Nanobody edits at a surface site of a Bacillota amidophosphoribosyltransferase

A helical aspartate, charged among nonpolar proline and leucine neighbours, marks this site on amidophosphoribosyltransferase from Bacillota. The binder is a nanobody (VHH). All structures and effects on binding are computed, not measured.

Target sequence: MSLLTPLLDLLFPPRCIFCRSRNHLENEIGTVCDPCLEEVSDPQNCCRRCAYPHVGQAEVCSACGDRAFSFSAACSVSLYRGKLKKAIHKYKYKGGKDLAGPLGQLVSRQVRRSQWPALGAVVPVPLHPDKLLERGYDQALLLAQVIGAELELPVKKSLIRTKSTDSQTKLGAAHRWNNVAGAFDTDPDIELPKRVLLVDDLLTTGATAHFAGQTLLKAGVGEVYVAVVGR

Starting nanobody: QVQLVESGGGLVQPGGSLRLSCAASGFTIYDALMIWVRQAPGKGPEWIAYIRRKRILSRDDSTKGRFTISRDNAKNTLYLQMTSLKPEDTALYYCARDSYTEDSELYRGPGTQVTVSS

Folding the sequences together gives this model.
Amino acid sequence: MSLLTPLLDLLFPPRCIFCRSRNHLENEIGTVCDPCLEEVSDPQNCCRRCAYPHVGQAEVCSACGDRAFSFSAACSVSLYRGKLKKAIHKYKYKGGKDLAGPLGQLVSRQVRRSQWPALGAVVPVPLHPDKLLERGYDQALLLAQVIGAELELPVKKSLIRTKSTDSQTKLGAAHRWNNVAGAFDTDPDIELPKRVLLVDDLLTTGATAHFAGQTLLKAGVGEVYVAVVGR
Amino acid sequence: QVQLVESGGGLVQPGGSLRLSCAASGFTIYDALMIWVRQAPGKGPEWIAYIRRKRILSRDDSTKGRFTISRDNAKNTLYLQMTSLKPEDTALYYCARDSYTEDSELYRGPGTQVTVSS
């Protein structure tokens, strides 16, 4: 609109999205201070395949031994707790759309650190229509746009939902996995590369990532990698 | 400038039919995710169906196959064909758009009122 907005940003520099400090922002993120960046970038023992926390020296966790996840590997910024949990909640609900930048930068940092084979595209998990109406924007899409810009990858909105899952039905954790089965399809007019980065805000049981990844593999994608903000 | 303008609402008797239209300008509706939504007084919004390119997803609980989304690309217009209308279908009906290529924010029109009453 006006030239005053860039000038106001120069006079009122950004604060850390977690603690609101104006100090120690001279880093690659610019909106997360060094202390908070260290805290949320915890190098905890996590499964290299599904990013689930585990103790021990194995590269994959016991849950991966019992499940054949469709995706080749996953990464996250951190566990879904503390400061990250608060930020994700704000991002989902209270007009926290502006957190997409910082959160997407944090995810992109984790993708780079994972040293995966070269990726050809970023694919967002489609938000359920009920949540899209409730929130007014698509969290995974916004994250994918930031991540695509950071990693210099095209964003392809190739996944669509093909099954209406009633969000008002209370489902136990065991039933949540089956509720997502068959929920996705691809747009046949969108060409997909051999390796894709599937993006969502959270990875909980892994059901969404598994069935979305399975759908992409059936459409001819060779490998699916998953990146989320919280695990 | 993105605009969505709904029309075709009105008063209809139970069992009747209506076709709602949503005229779009400022973007090509084929490439956008287009959604029909309704909102009854005192209730939250309820999605009905959406379409993007060649794919359609319809809600199968409250409308039970009575409502059909369609699109005319040449007219850049979205439609909702409603049949076997019931008093509980009374609501404000609006269309909405979500597209990540130019705008990731959900944009809705002002809506058209549908009233089902004898």

Numbering is sequential along each chain and follows no antibody scheme. The aspartate is target D130, whose helix meets the nanobody's framework and CDR2. CDR2 also reaches target I160 to K163 and the acidic stretch from D185 to D189, while CDR3 lies by target K97, G136, L141 and K157. Edited positions always belong to the binder.

Trial 1 makes I35L/Y100L/S104E. I35 in CDR1 grazes target L132, while Y100 and S104 in CDR3 rest against target K157 and L141, respectively. The variant is predicted to bind far worse than the start. It cannot be placed reliably on the target, so contacts offer no explanation.

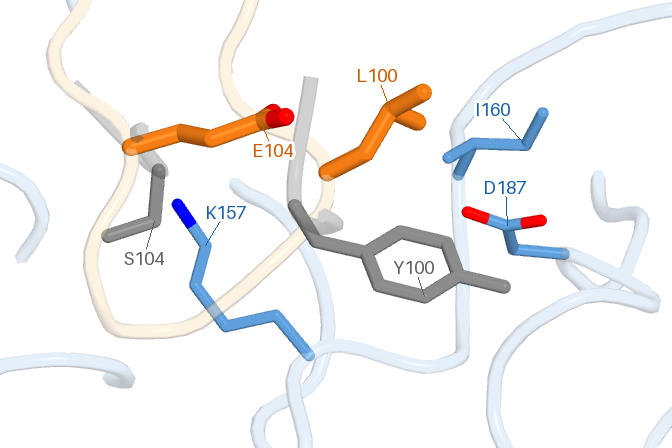
Y100L/S104E near target K157, I160 and D187, with the old binder laid onto the new pose (old side chains gray, new ones orange, target residues blue). Dashes in these pictures mark polar contacts in a single prediction; only those that persist from model to model count as bonds in the text.

Trial 2 applies R52Y/R55F/S99G to the start. In CDR2, R52 hydrogen-bonds to the backbone of target K157, and R55 touches target I160, pairs with D185 and bonds to the T186 backbone. S99 in CDR3 has no stable partner. The modelled interface improves, making this the current lead. Y52 hydrogen-bonds to target D187, both new rings lie against I160, and F55 extends to P188; G99 makes only glancing contact. Aromatic cover for this partly nonpolar patch may outweigh the lost polar bonds, though the edits are not separated here.

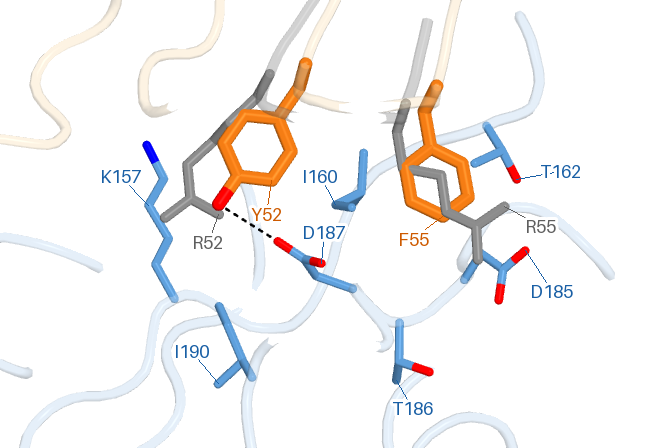
R52Y/R55F with target K157, I160, D185 and D187.

Trial 3 makes R53K in CDR2, where the arginine lies against target D187 and forms a salt bridge with it. The edit is expected to help and is carried forward. K53 keeps those contacts and also pairs with target D189, suggesting that lysine reaches both carboxylates more readily in this version of the loop.

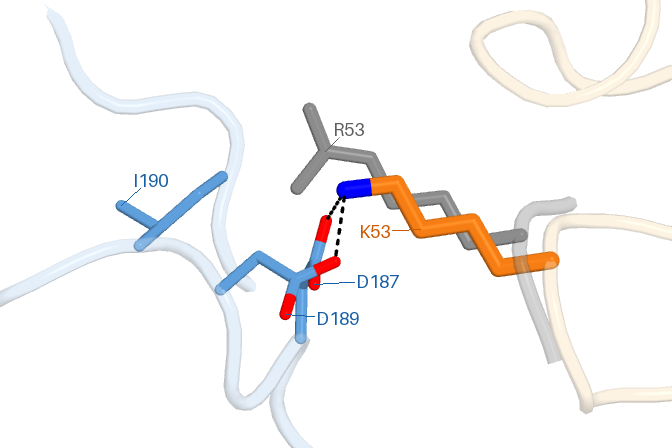
R53K with target D187 and D189.

Trial 4 combines Y50W/S58H/T101D. Y50 in CDR2 contacts target P129 and R161 and hydrogen-bonds to the R161 backbone. S58 in CDR2 and T101 in CDR3 only brush target S164 and Q145, respectively. By the model, this variant is much less likely to bind than the current lead. The nanobody shifts, and W50 trades target P129 for I160 and loses the backbone bond, while H58 and D101 remain peripheral. A bulkier ring without the tyrosine hydroxyl is one possible cause.

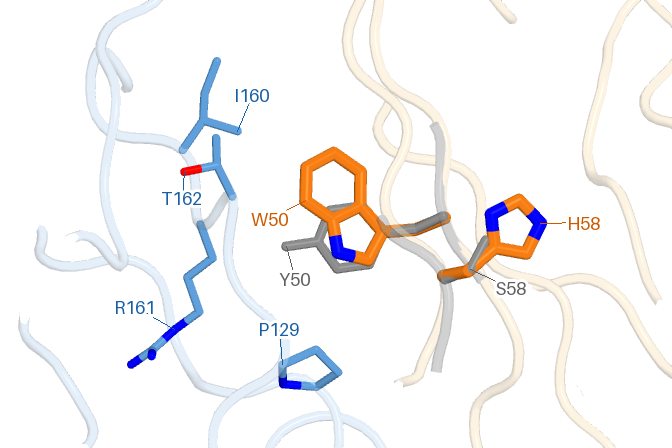
Y50W/S58H with target P129, I160 and R161.

Trial 5, F55R, restores the original arginine in place of a ring that touches target I160, T162, D185 and P188. The modelled interface deteriorates sharply, so F55 stays. R55 still meets target I160 and regains the D185 salt bridge and T186 backbone bond, but gives up T162 and P188. Broad contact with a ring appears to be worth more here than a charge pair that must compete with water.

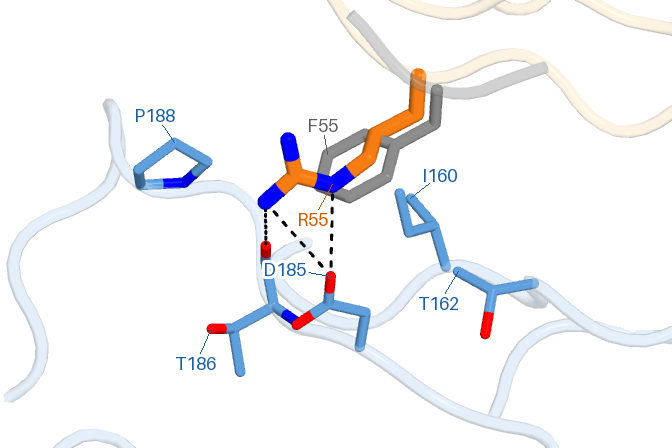
F55R with target I160, T162, D185 and P188.

Trial 6 makes L106V in CDR3. The leucine sits against target L132, L133 and G136, with a main-chain hydrogen bond to G136. Predicted binding is essentially unchanged, and the current lead stands. V106 keeps that bond and exchanges target L133 for Y137, so either aliphatic side chain seems to serve.

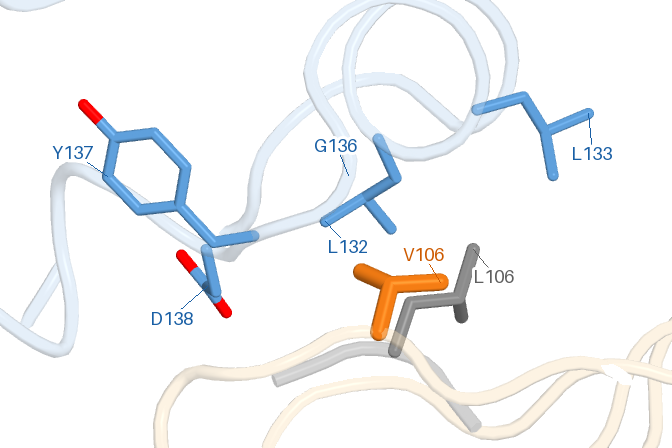
L106V with target L132, L133, G136 and Y137.

Trial 7 makes L57Q/R59Y/L106V. In CDR2, L57 lies along target T162, K163 and S164, and R59 forms a salt bridge with target D130; L106 sits as just described. Together the edits are expected to hurt greatly and are dropped. No dependable binding arrangement emerges. Because L106V alone is neutral, suspicion falls on the CDR2 edits, which remove a nonpolar side chain and a positive charge.

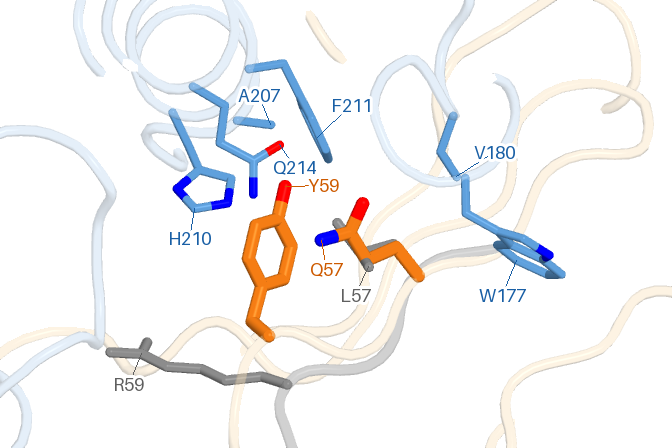
L57Q/R59Y near target W177, H210 and F211, with the old binder laid onto the new pose.

Trial 8 changes CDR3 with Y100S/E105R/L106V. Y100 has no persistent contact in the current lead, E105 forms salt bridges with target K94 and K97, and L106 meets target L132, L133 and G136. The variant is predicted to bind better and becomes the current lead. The S100 backbone hydrogen-bonds to target Q145, and V106 again reaches target Y137. R105, however, loses the salt bridges and puts a positive charge near target K97, which does not explain a gain. The smaller residue at 100 may let the loop settle, but its effect cannot be separated from that of E105R.

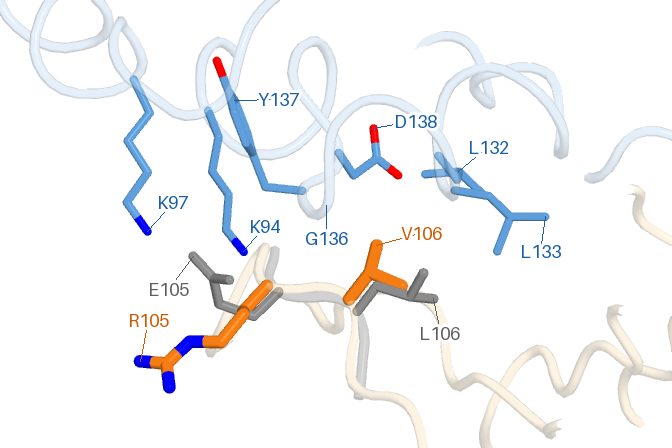
E105R/L106V with target K94, K97, L132 and Y137.

Trial 9 tests F55R in this new background, where the ring still covers target I160, T162, D185 and P188. The edit is expected to hurt and is not kept. R55 touches target I160 and pairs with D185, again leaving T162 and P188. The penalty is smaller than in trial 5, but supports the same preference for broad aromatic contact.

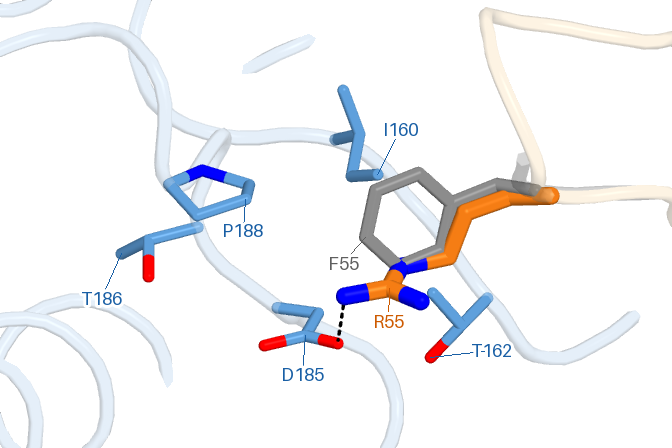
F55R with target I160, D185, T186 and P188.

Trial 10 makes R59L, replacing the salt-bridge partner of target D130. By the model, the nanobody is far less likely to bind, and R59 is retained. The variant's placement is too uncertain to assign contacts. This single edit shows that position 59 matters to the prediction, probably because its charge pair anchors CDR2 to the helix, which would also fit trial 7.

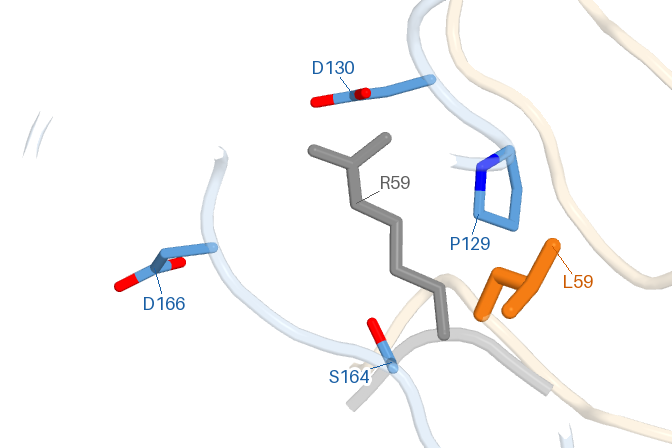
R59L with target P129, D130 and S164.

Trial 11 makes S104R in CDR3. The serine nestles against target L141 and L142 and shares a main-chain hydrogen bond with D138. The modelled interface deteriorates, leaving the current lead in place. R104 keeps the leucine contacts and reaches target Q145, but the D138 bond disappears, as do the bonds from binder S100 to target Q145 and binder V106 to target G136. The long side chain probably disturbs the seating of the loop.

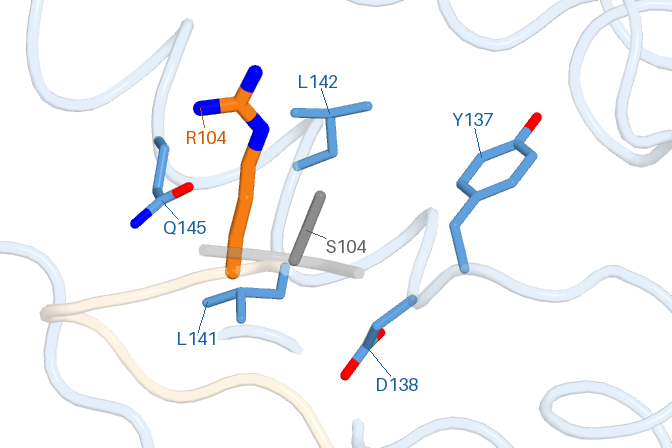
S104R with target D138, L141, L142 and Q145.

Trial 12, S104G, removes the same serine's side chain from beside target L141 and L142. This variant is predicted to bind worse and is set aside. G104 keeps the bond to target D138 but loses the leucines, and binder S100 no longer bonds to target Q145. Taken with trial 11, this suggests that the space suits a small side chain better than a large one or none.

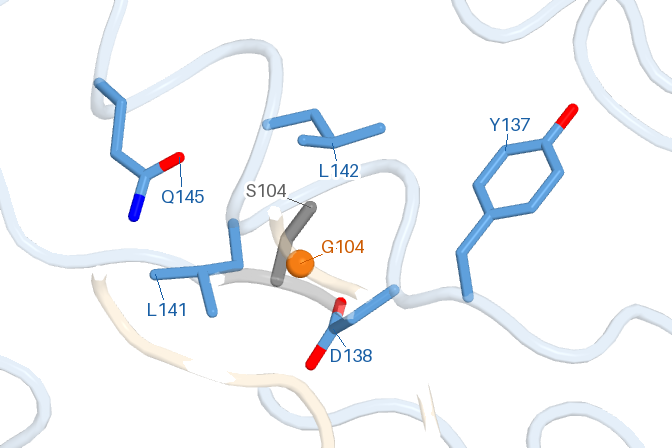
S104G with target D138, L141 and L142.

Trial 13 combines K53N/R59K/D103H. K53 pairs with target D187 and D189, R59 pairs with target D130, and D103 in CDR3 skims target Q145. The set is expected to hurt severely and is not adopted. N53 replaces its salt bridges with hydrogen bonds, K59 leaves target D130 and merely grazes S164, and H103 makes only faint contact. Losing the charge pairs is a plausible cause, although no edit is isolated. Lysine, at least in this combination, does not reproduce the contact of R59.

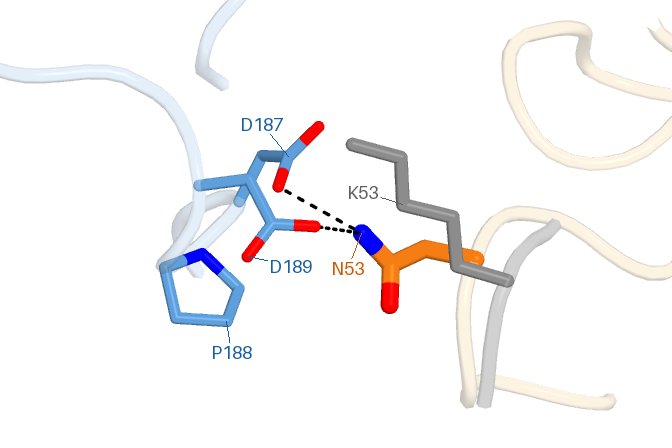
K53N with target D187, P188 and D189.

Trial 14 makes L33M/Y50E/L57K. L33 in CDR1 has no regular partner, Y50 meets target P129 and R161, and L57 lines target T162 to S164. The variant is predicted to bind much worse and is discarded. E50 forms a salt bridge with target R161 but loses P129 and the backbone bond. K57 bonds to that backbone instead while leaving target S164, and M33 just reaches target L132. Binder W47 also loses its hydrogen bond to target D130. As in trial 4, losing the tyrosine's fit may contribute, but the accompanying edits leave this open.

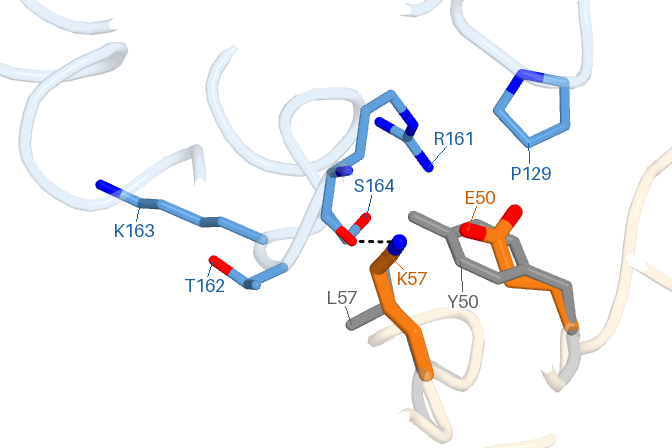
Y50E/L57K with target P129, R161, T162 and S164.

The best design overall is that of trial 8, which carries R52Y/R53K/R55F/S99G/Y100S/E105R/L106V. It is predicted to bind far better than the start, with moderate confidence in the modelled interface.

Final nanobody: QVQLVESGGGLVQPGGSLRLSCAASGFTIYDALMIWVRQAPGKGPEWIAYIYKKFILSRDDSTKGRFTISRDNAKNTLYLQMTSLKPEDTALYYCARDGSTEDSRVYRGPGTQVTVSS

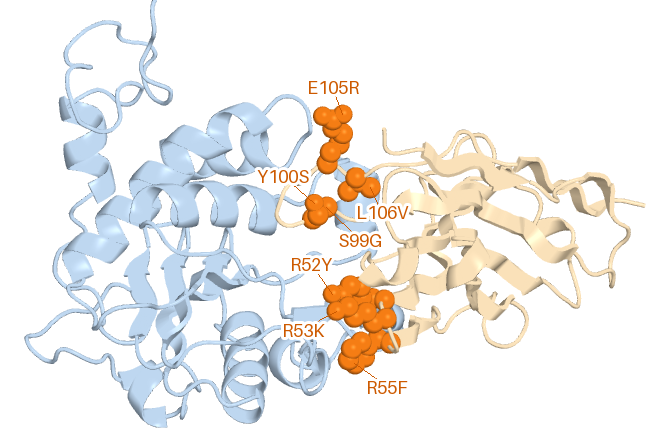
The final complex, with the target pale blue, the binder pale orange and side chains that differ from the start as orange spheres.

The predictions favor a CDR2 that combines aromatic contact with well-placed positive charges. Single edits support phenylalanine at 55 over target I160 and P188, lysine at 53 beside target D187 and D189, and arginine at 59 against target D130. Evidence for binder Y50, Y52 and L57, which line target I160 to S164, comes only from combined edits. Framework V37, P45 and W47 cover the target's D130 helix but are untested.

In CDR3, the predictions favor backbone hydrogen bonds to target G136, D138, Q145 and K157, with a small serine at 104 and either valine or leucine at 106. They argue against arginine at 55, leucine at 59, and arginine or glycine at 104, and more tentatively against other replacements of binder R59 or changes to Y50, K53 and L57. They also caution against giving up close packing merely to gain a salt bridge.